# Swaps in an antibody Fv designed against RelE/StbE

The target was the mRNA interferase RelE/StbE from Bacteroidota, possibly a single domain of it: MEIRINKTFLKELAKIPRGQRKKVETFLFDHLQEYNHLFDIPGLKKLQGYKNYYRLRFGNYRAGIRYENNTIYFERLLHRKDMYKFYP

The starting Fv, numbered sequentially along each chain, was: VH: QVQLLESGGKLVKPGGSLRLSCAASGFTFSKWYMIWIRQAPGKGLEWISYINDDGSDTIYADSLMGRFTISRDNAKNSLYLQMNSLRTEDTAVYYCARATYFKIYTDPYLGGLLHWGQGTLVTVSS VL: DIVMTQSPLSLPVTPGEPASISCRSSQSLLRSNGFNYLEWYLQKPGQSPQLLIYLNYIPLSGVPDRFSGSGSGTDFTLKISRVEAEDAGVYYCMQVFQLPHTFGGGTKVEIK

Folding the sequences together gives this model.
Amino acid sequence: MEIRINKTFLKELAKIPRGQRKKVETFLFDHLQEYNHLFDIPGLKKLQGYKNYYRLRFGNYRAGIRYENNTIYFERLLHRKDMYKFYP
Amino acid sequence: QVQLLESGGKLVKPGGSLRLSCAASGFTFSKWYMIWIRQAPGKGLEWISYINDDGSDTIYADSLMGRFTISRDNAKNSLYLQMNSLRTEDTAVYYCARATYFKIYTDPYLGGLLHWGQGTLVTVSS
Amino acid sequence: DIVMTQSPLSLPVTPGEPASISCRSSQSLLRSNGFNYLEWYLQKPGQSPQLLIYLNYIPLSGVPDRFSGSGSGTDFTLKISRVEAEDAGVYYCMQVFQLPHTFGGGTKVEIK
Repeated sequence: MEIRINKTFLKELAKIPRGQRKKVETFLFDHLQEYNHLFDIPGLKKLQGYKNYYRLRFGNYRAGIRYENNTIYFERLLHRKDMYKFYP
Repeated sequence: QVQLLESGGKLVKPGGSLRLSCAASGFTFSKWYMIWIRQAPGKGLEWISYINDDGSDTIYADSLMGRFTISRDNAKNSLYLQMNSLRTEDTAVYYCARATYFKIYTDPYLGGLLHWGQGTLVTVSS
Repeated sequence: DIVMTQSPLSLPVTPGEPASISCRSSQSLLRSNGFNYLEWYLQKPGQSPQLLIYLNYIPLSGVPDRFSGSGSGTDFTLKISRVEAEDAGVYYCMQVFQLPHTFGGGTKVEIK
């Protein structure tokens, strides 16, 4: 599974509180490469009404994810109150 | 818990050969890119070599002049550095490190060396 | 290979004062994606190096807020807004723009 991270996601990662950033970093840098398939990722949920769009929960934050052609795209990192307003 | 442990550092005469090992645990070694880095006593860090996950791609610092070979055995969770024609300037602590790989759009990013071993000392002296 | 040049070589600093470390590359580290492919590391006495900052400006989560990275292209700066005793050690920049990667020569920060 190929891993791609959007510029917007990285800019948002840099702005979230340090404790929450640690959870995202641990997942991205230590755990993500261990998975072979999208649905092996714990806590992954499909966004209702959208094809190929998912989310992961990191405390009060959510990663907005797109999956196509065996490639996972990290597109947004938003507070839970904003996630469904602005993603996809 | 990610752990990297270098071994094999010892005193060797100039012109000799030595193989270093890096034992990996706490992660699926075969999925990760690995790097060797050295540091001569009282000197700065020097990037040595890189190997991808299946060992099909390797890159070396030009300063090594083809004397070193990086390899891996994924069945043994081990990374190796074969050092030949050793010189006194090869005296250093040798570290292995695990690299993070991803793409930003289509551009590869290889870096983020969060996990380093403690190093093994190679001394090259007459 | 990309040559990385750090200055100063040694930086004595009084606790509580700011510190600024320069790193220059022989070619641009900026990609079309808008990121500079530069990392900062700290090696404390007797320890292995530790990552502080990746992509020039993103601090690792365990890194105190007093550390920041700035610059673009060929000129980069690591700043410590108020140096503490635990910040002593040798700071290295590393380009990850192309293989082989290369480190700067290091800047030793000493607490006076």

All structures and binding effects here were predicted by computer, and none was measured in a laboratory.

## The heavy-chain loops

The first step, H:F27L, was predicted to be affinity-neutral, so the starting design remained the baseline. (H: and L: mark the binder's heavy and light chains; target residues have no prefix.) The phenylalanine in CDR-H1 had only grazed E34, whereas leucine packed against both D30 and E34. Nearby, H:K31 shifted contacts from E34 toward Q33, and H:F102 met F29 as H:W32 left it, so the gains and losses may have cancelled.

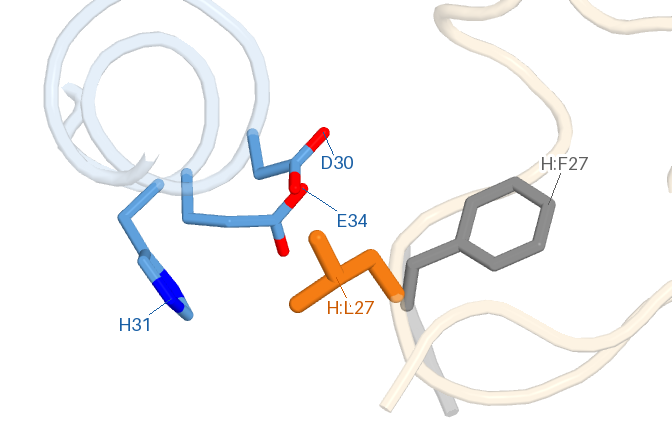
H:F27L beside target D30, H31 and E34, with the old side chain in gray, the new one in orange and target residues in blue. Only one of the repeated predictions is pictured each time, with dashes for its possible hydrogen bonds; only those that persist from model to model count as bonds in the text.

With H:I104M in CDR-H3, the computed verdict was a large impairment of binding. Methionine still packed on L10, as isoleucine had, but L:L55 lost its own contact with L10 and L:Y54 lost its hydrogen bond to E25. The longer, more flexible side chain may have disturbed how the two chains fitted together against the target.

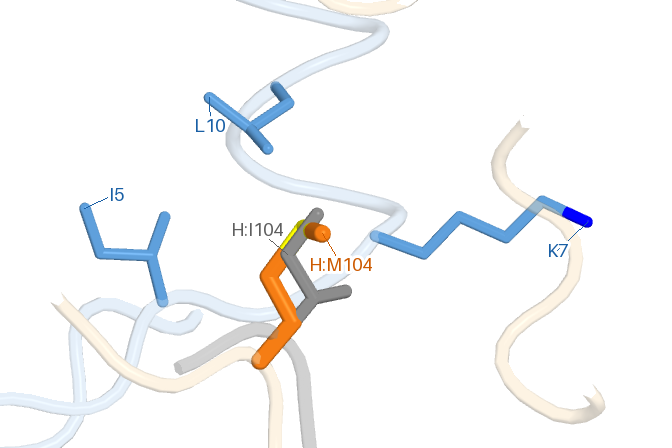
H:I104M with target I5, K7 and L10.

## CDR-L2 and the edges of the heavy-chain site

For L:P59Q, the predicted outcome was a gain of affinity, and this variant became the baseline. Both residues made a backbone hydrogen bond to R21, so the contacts did not explain the gain. Removing the proline ring may have let CDR-L2 settle more comfortably.

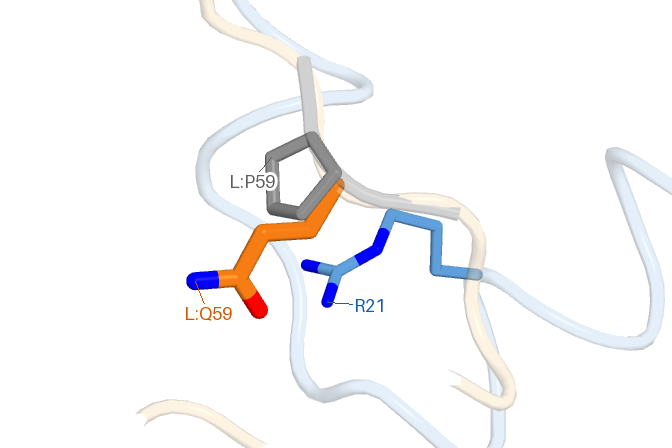
L:P59Q with target R21.

Carrying H:T106S, the binder was unchanged in modelled binding, and the swap was dropped. Threonine and serine both only brushed R4. Next door in CDR-H3, H:Y105 picked up a backbone-to-backbone hydrogen bond with I5 and packing on N6, without any net benefit.

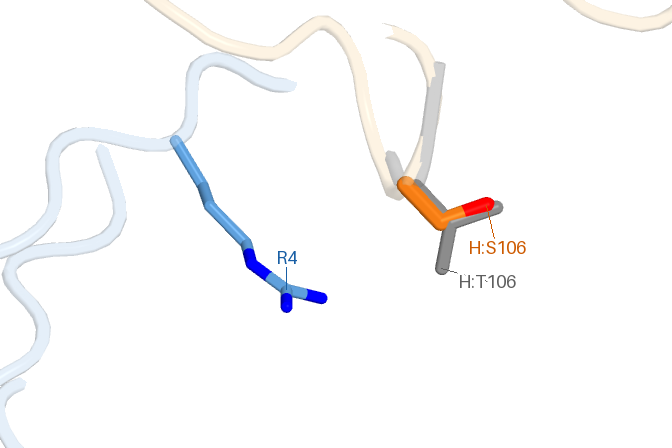
H:T106S with target R4.

According to the model, L:Y57S likely had no effect on binding, and the baseline stood. The tyrosine in CDR-L2 had rested on A14, while serine made no lasting contact with the target. L:L55 also came off L10. Neither contact appeared essential in this setting.

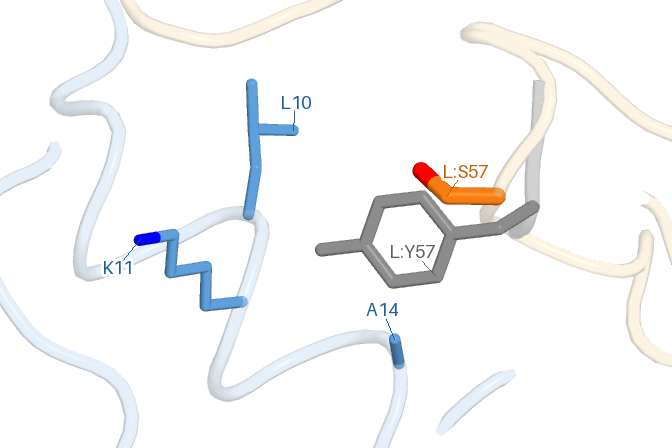
L:Y57S with target L10, K11 and A14.

Judged against the baseline, H:F27V had a looser predicted hold on the target and was rejected. Valine packed on E34, which phenylalanine had hardly reached, and a few contacts formed elsewhere. However, H:W32 lost its packing on Q33 and its hydrogen bond to E34, and H:F102 left I3. Since leucine had been tolerated, the shorter, beta-branched valine may have given CDR-H1 too little support.

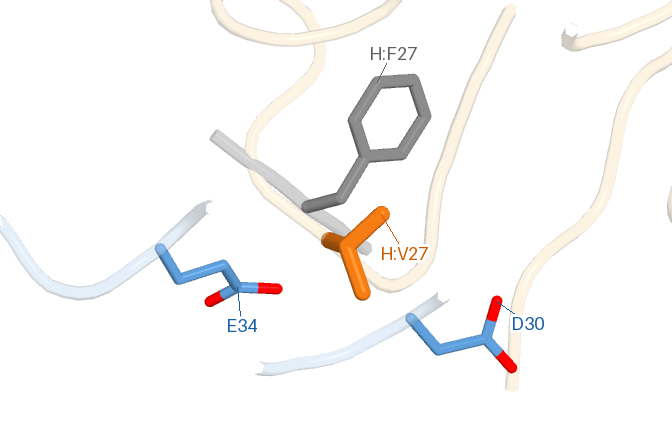
H:F27V with target D30 and E34.

L:L55E was a strongly affinity-reducing swap in the prediction. Leucine had packed on L10, but glutamate found no stable partner. L:Y54 lost both its hydrogen bond and its packing with E25, and L:Q59 lost its bond to R21; new packing of H:K103 on R4 did not compensate. Losing the L10 contact had been harmless with L:Y57S, so the likelier problem was a charge beside a hydrophobic patch, which unsettled the neighboring residues.

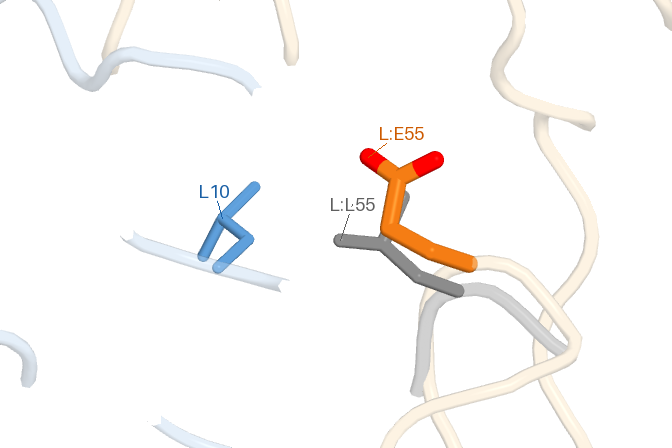
L:L55E with target L10.

## Around target F29 and K7

When H:W32Y went into CDR-H1, the computed verdict was no change, and tryptophan stayed. It had packed across F29, D30, Q33 and E34 and hydrogen-bonded to E34. Tyrosine kept the Q33 and E34 contacts and exchanged the remaining packing for a hydrogen bond to the D30 backbone. Elsewhere, H:F102 reached F29 and H:Y101 lost its bond to Q33. Either aromatic, each with a hydrogen-bond donor, seemed able to serve here.

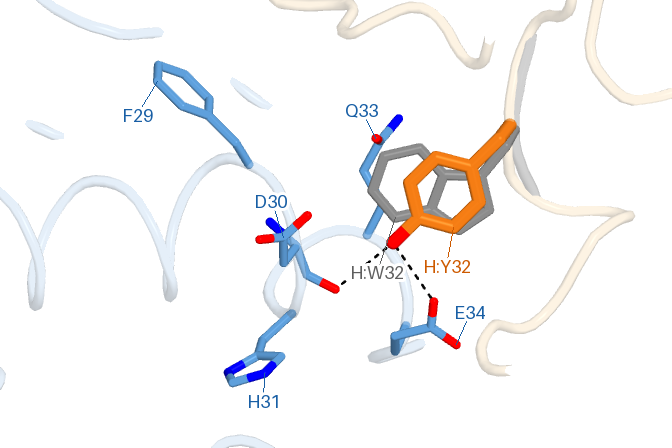
H:W32Y with target F29, D30, H31, Q33 and E34.

The next step, L:N33L in CDR-L1, gave no predicted change in affinity and was not kept. Asparagine had only skimmed K7. Leucine bonded to it through the backbone, which required no particular side chain, while L:I58 lost its packing on L10.

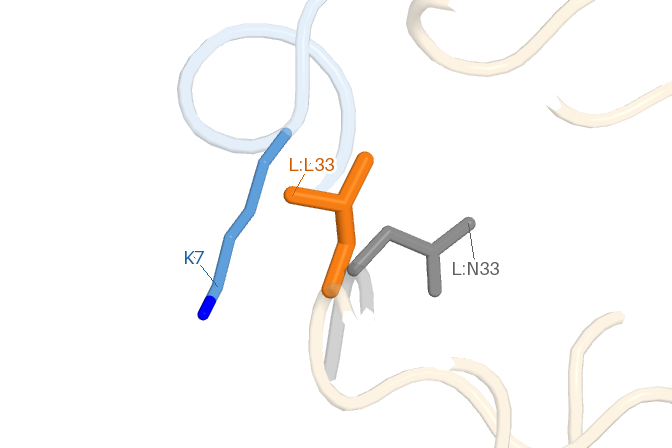
L:N33L with target K7.

With H:T100V in CDR-H3, modelled binding improved, making this the new baseline. Threonine and valine both packed on F29, and no contacts changed elsewhere. They are nearly the same shape, but valine has a methyl where threonine has a hydroxyl. The likely benefit was a fully nonpolar surface against the phenyl ring, with no hydroxyl to strip of water.

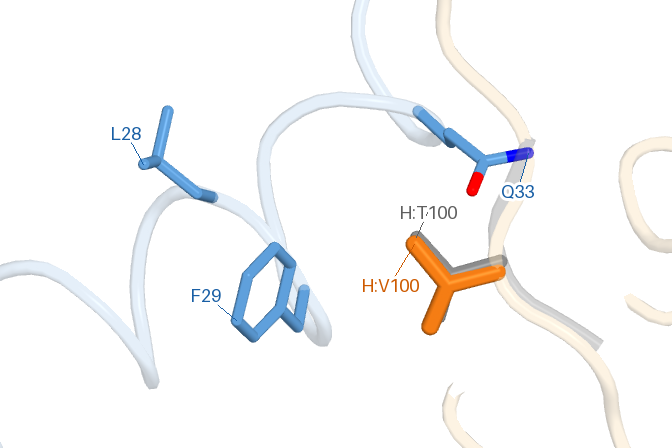
H:T100V with target L28, F29 and Q33.

The model suggested that L:F35W made no difference to binding, so it was left out. Phenylalanine in CDR-L1 had packed on K7 and L10. The larger indole kept both and reached K11, and H:I104 gained contact with K7. Extra packing against flexible lysines may have been worth little.

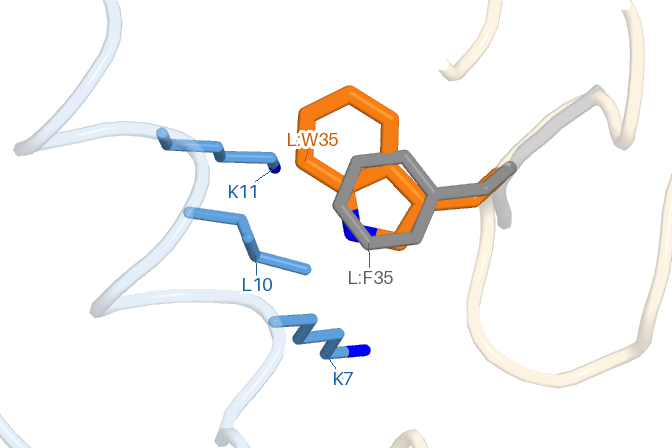
L:F35W with target K7, L10 and K11.

## The light-chain rim and the CDR-H3 backbone

Compared with the baseline, L:Q59W was predicted to grip the target more loosely, and glutamine was retained. Tryptophan kept the backbone bond to R21 and added packing on R18, while L:L60 met F29. These added contacts did not explain the loss. Taking all three residues tried here together, a flexible polar side chain may have suited this arginine-rich edge better than either proline or a bulky aromatic.

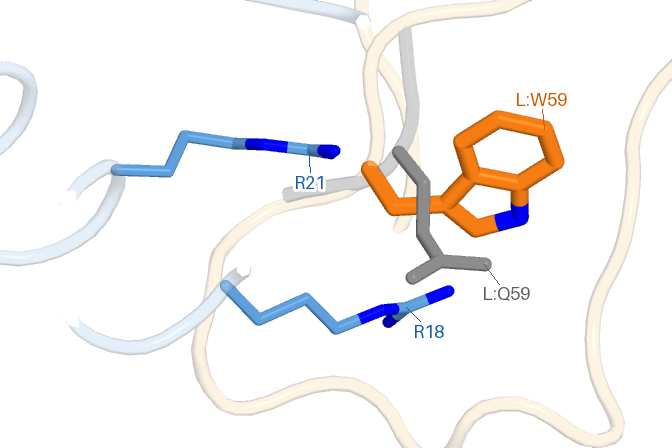
L:Q59W with target R18 and R21.

H:Y105E was computed to enhance affinity and became the baseline. Tyrosine had simply packed on K7. Glutamate made a backbone-to-backbone hydrogen bond with I5, packed on N6 and hydrogen-bonded to the K7 backbone, while H:F102 gained packing on F29.

This extended the pairing that H:K103 already made with the target strand at I3 and I5. Yet the I5 and N6 contacts had also appeared with H:T106S, to no advantage. The difference may therefore have come from the bond to K7, or from placing a negative charge near R4 and K7, although no salt bridge formed.

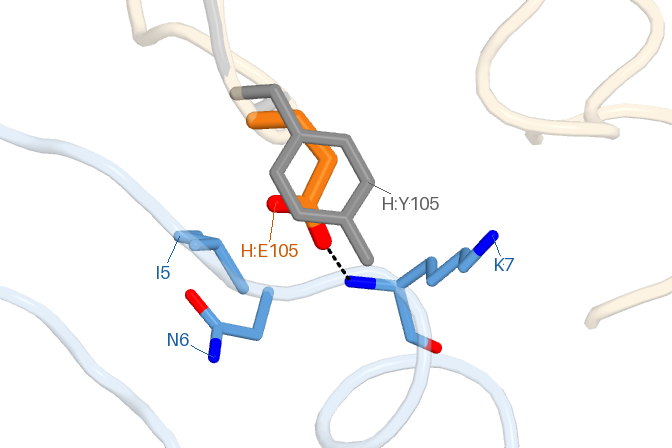
H:Y105E with target I5, N6 and K7.

When L:F35W was tried again on this baseline, the predicted verdict was still no change, and phenylalanine stayed. Tryptophan once more extended the packing from K7 and L10 to K11, and H:I104 again met K7. This time the tryptophan also hydrogen-bonded to the K7 backbone, but the smaller ring apparently already did what was needed.

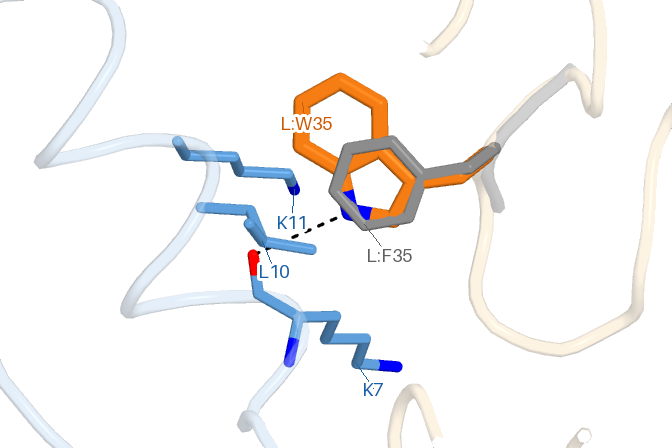
L:F35W on the H:Y105E baseline, with target K7, L10 and K11.

For L:Y57I, the computed result was no change in affinity, and the swap was set aside. Like serine before it, isoleucine gave up the tyrosine's packing on A14 and made no persistent contact in its place. That again suggested a peripheral position.

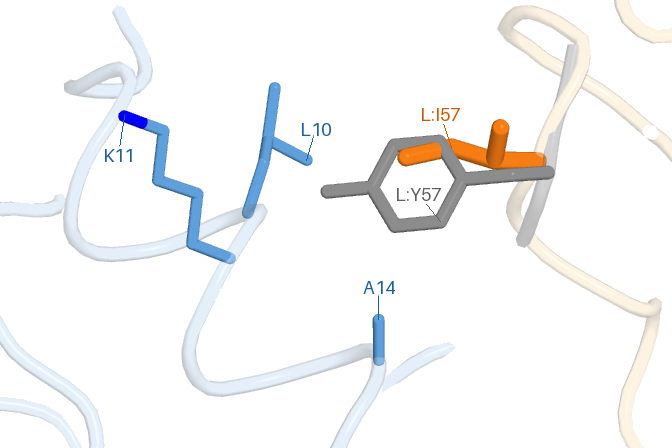
L:Y57I with target L10, K11 and A14.

A binder carrying L:N33S matched the baseline in predicted binding and did not replace it. Serine, like asparagine, only grazed K7, though H:E105 gained packing on that lysine. With leucine also neutral, this side chain seemed to matter little.

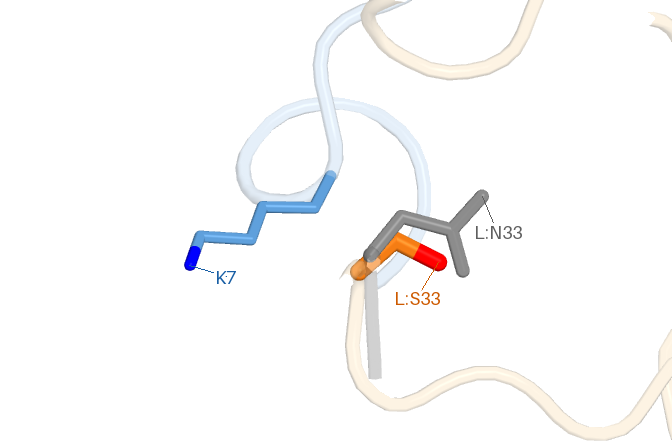
L:N33S with target K7.

By the model's account, L:Y57F likely left binding as it was, and tyrosine was kept. Phenylalanine preserved the packing on A14, and L:F35 picked up K11. The hydroxyl appeared dispensable, just as the whole ring had with serine and isoleucine.

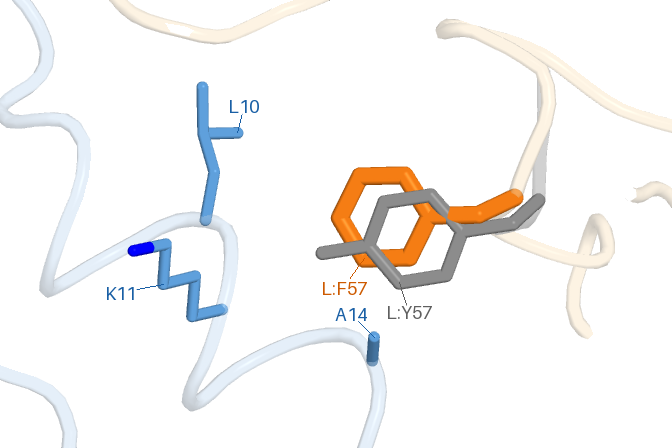
L:Y57F with target L10, K11 and A14.

## The whole interface

The best design carried L:P59Q/H:T100V/H:Y105E. It was predicted to bind far better than the start, with a confidently modelled interface.

Its sequence was: VH: QVQLLESGGKLVKPGGSLRLSCAASGFTFSKWYMIWIRQAPGKGLEWISYINDDGSDTIYADSLMGRFTISRDNAKNSLYLQMNSLRTEDTAVYYCARAVYFKIETDPYLGGLLHWGQGTLVTVSS VL: DIVMTQSPLSLPVTPGEPASISCRSSQSLLRSNGFNYLEWYLQKPGQSPQLLIYLNYIQLSGVPDRFSGSGSGTDFTLKISRVEAEDAGVYYCMQVFQLPHTFGGGTKVEIK

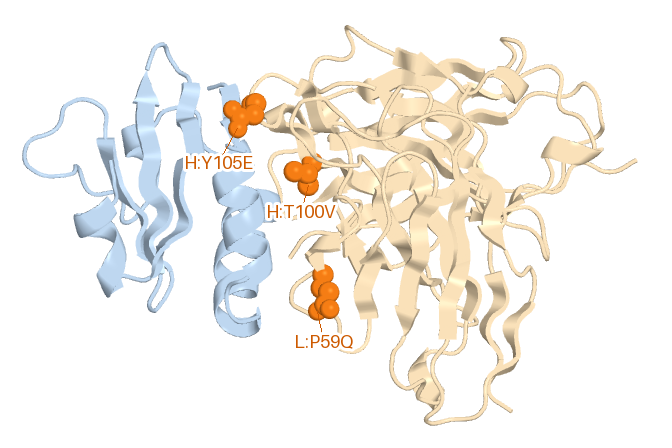
The final complex, with the target in pale blue, the binder in pale orange and the side chains that differ from the start as orange spheres.

The predictions favored nonpolar side chains against two hydrophobic target residues. F29 was covered by H:V100, H:F102, H:L114 and L:Y54, with valine preferred over threonine at H:100. L10 was met by H:I104, L:F35, L:L55 and L:I58. Both shape and polarity appeared to matter there, since methionine at H:104 and glutamate at L:55 caused the largest predicted losses. Both also broke the hydrogen bond between L:Y54 and E25, which looked worth protecting.

Polar contacts surrounded these patches. H:K103 paired with the backbone of I3 and I5 and formed a salt bridge with E2, and glutamate was favored over tyrosine at H:105, beside N6 and K7. H:R98 and H:H115 engaged D30, while H:T28, H:K31 and H:W32 held E34, though of these only H:W32 was varied. At H:32 either tryptophan or tyrosine worked, and at H:27 phenylalanine or leucine. Near R18 and R21, glutamine was the preferred residue at L:59.

Besides the two swaps at L10, the predictions argued against valine at H:27 and tryptophan at L:59. The swaps tried at L:33, L:35, L:57 and H:106 made no difference, even when they added contacts. Overall, the model favored a close nonpolar fit on F29 and L10, intact hydrogen bonding to E25 and E34, and polar side chains at the target's basic edges.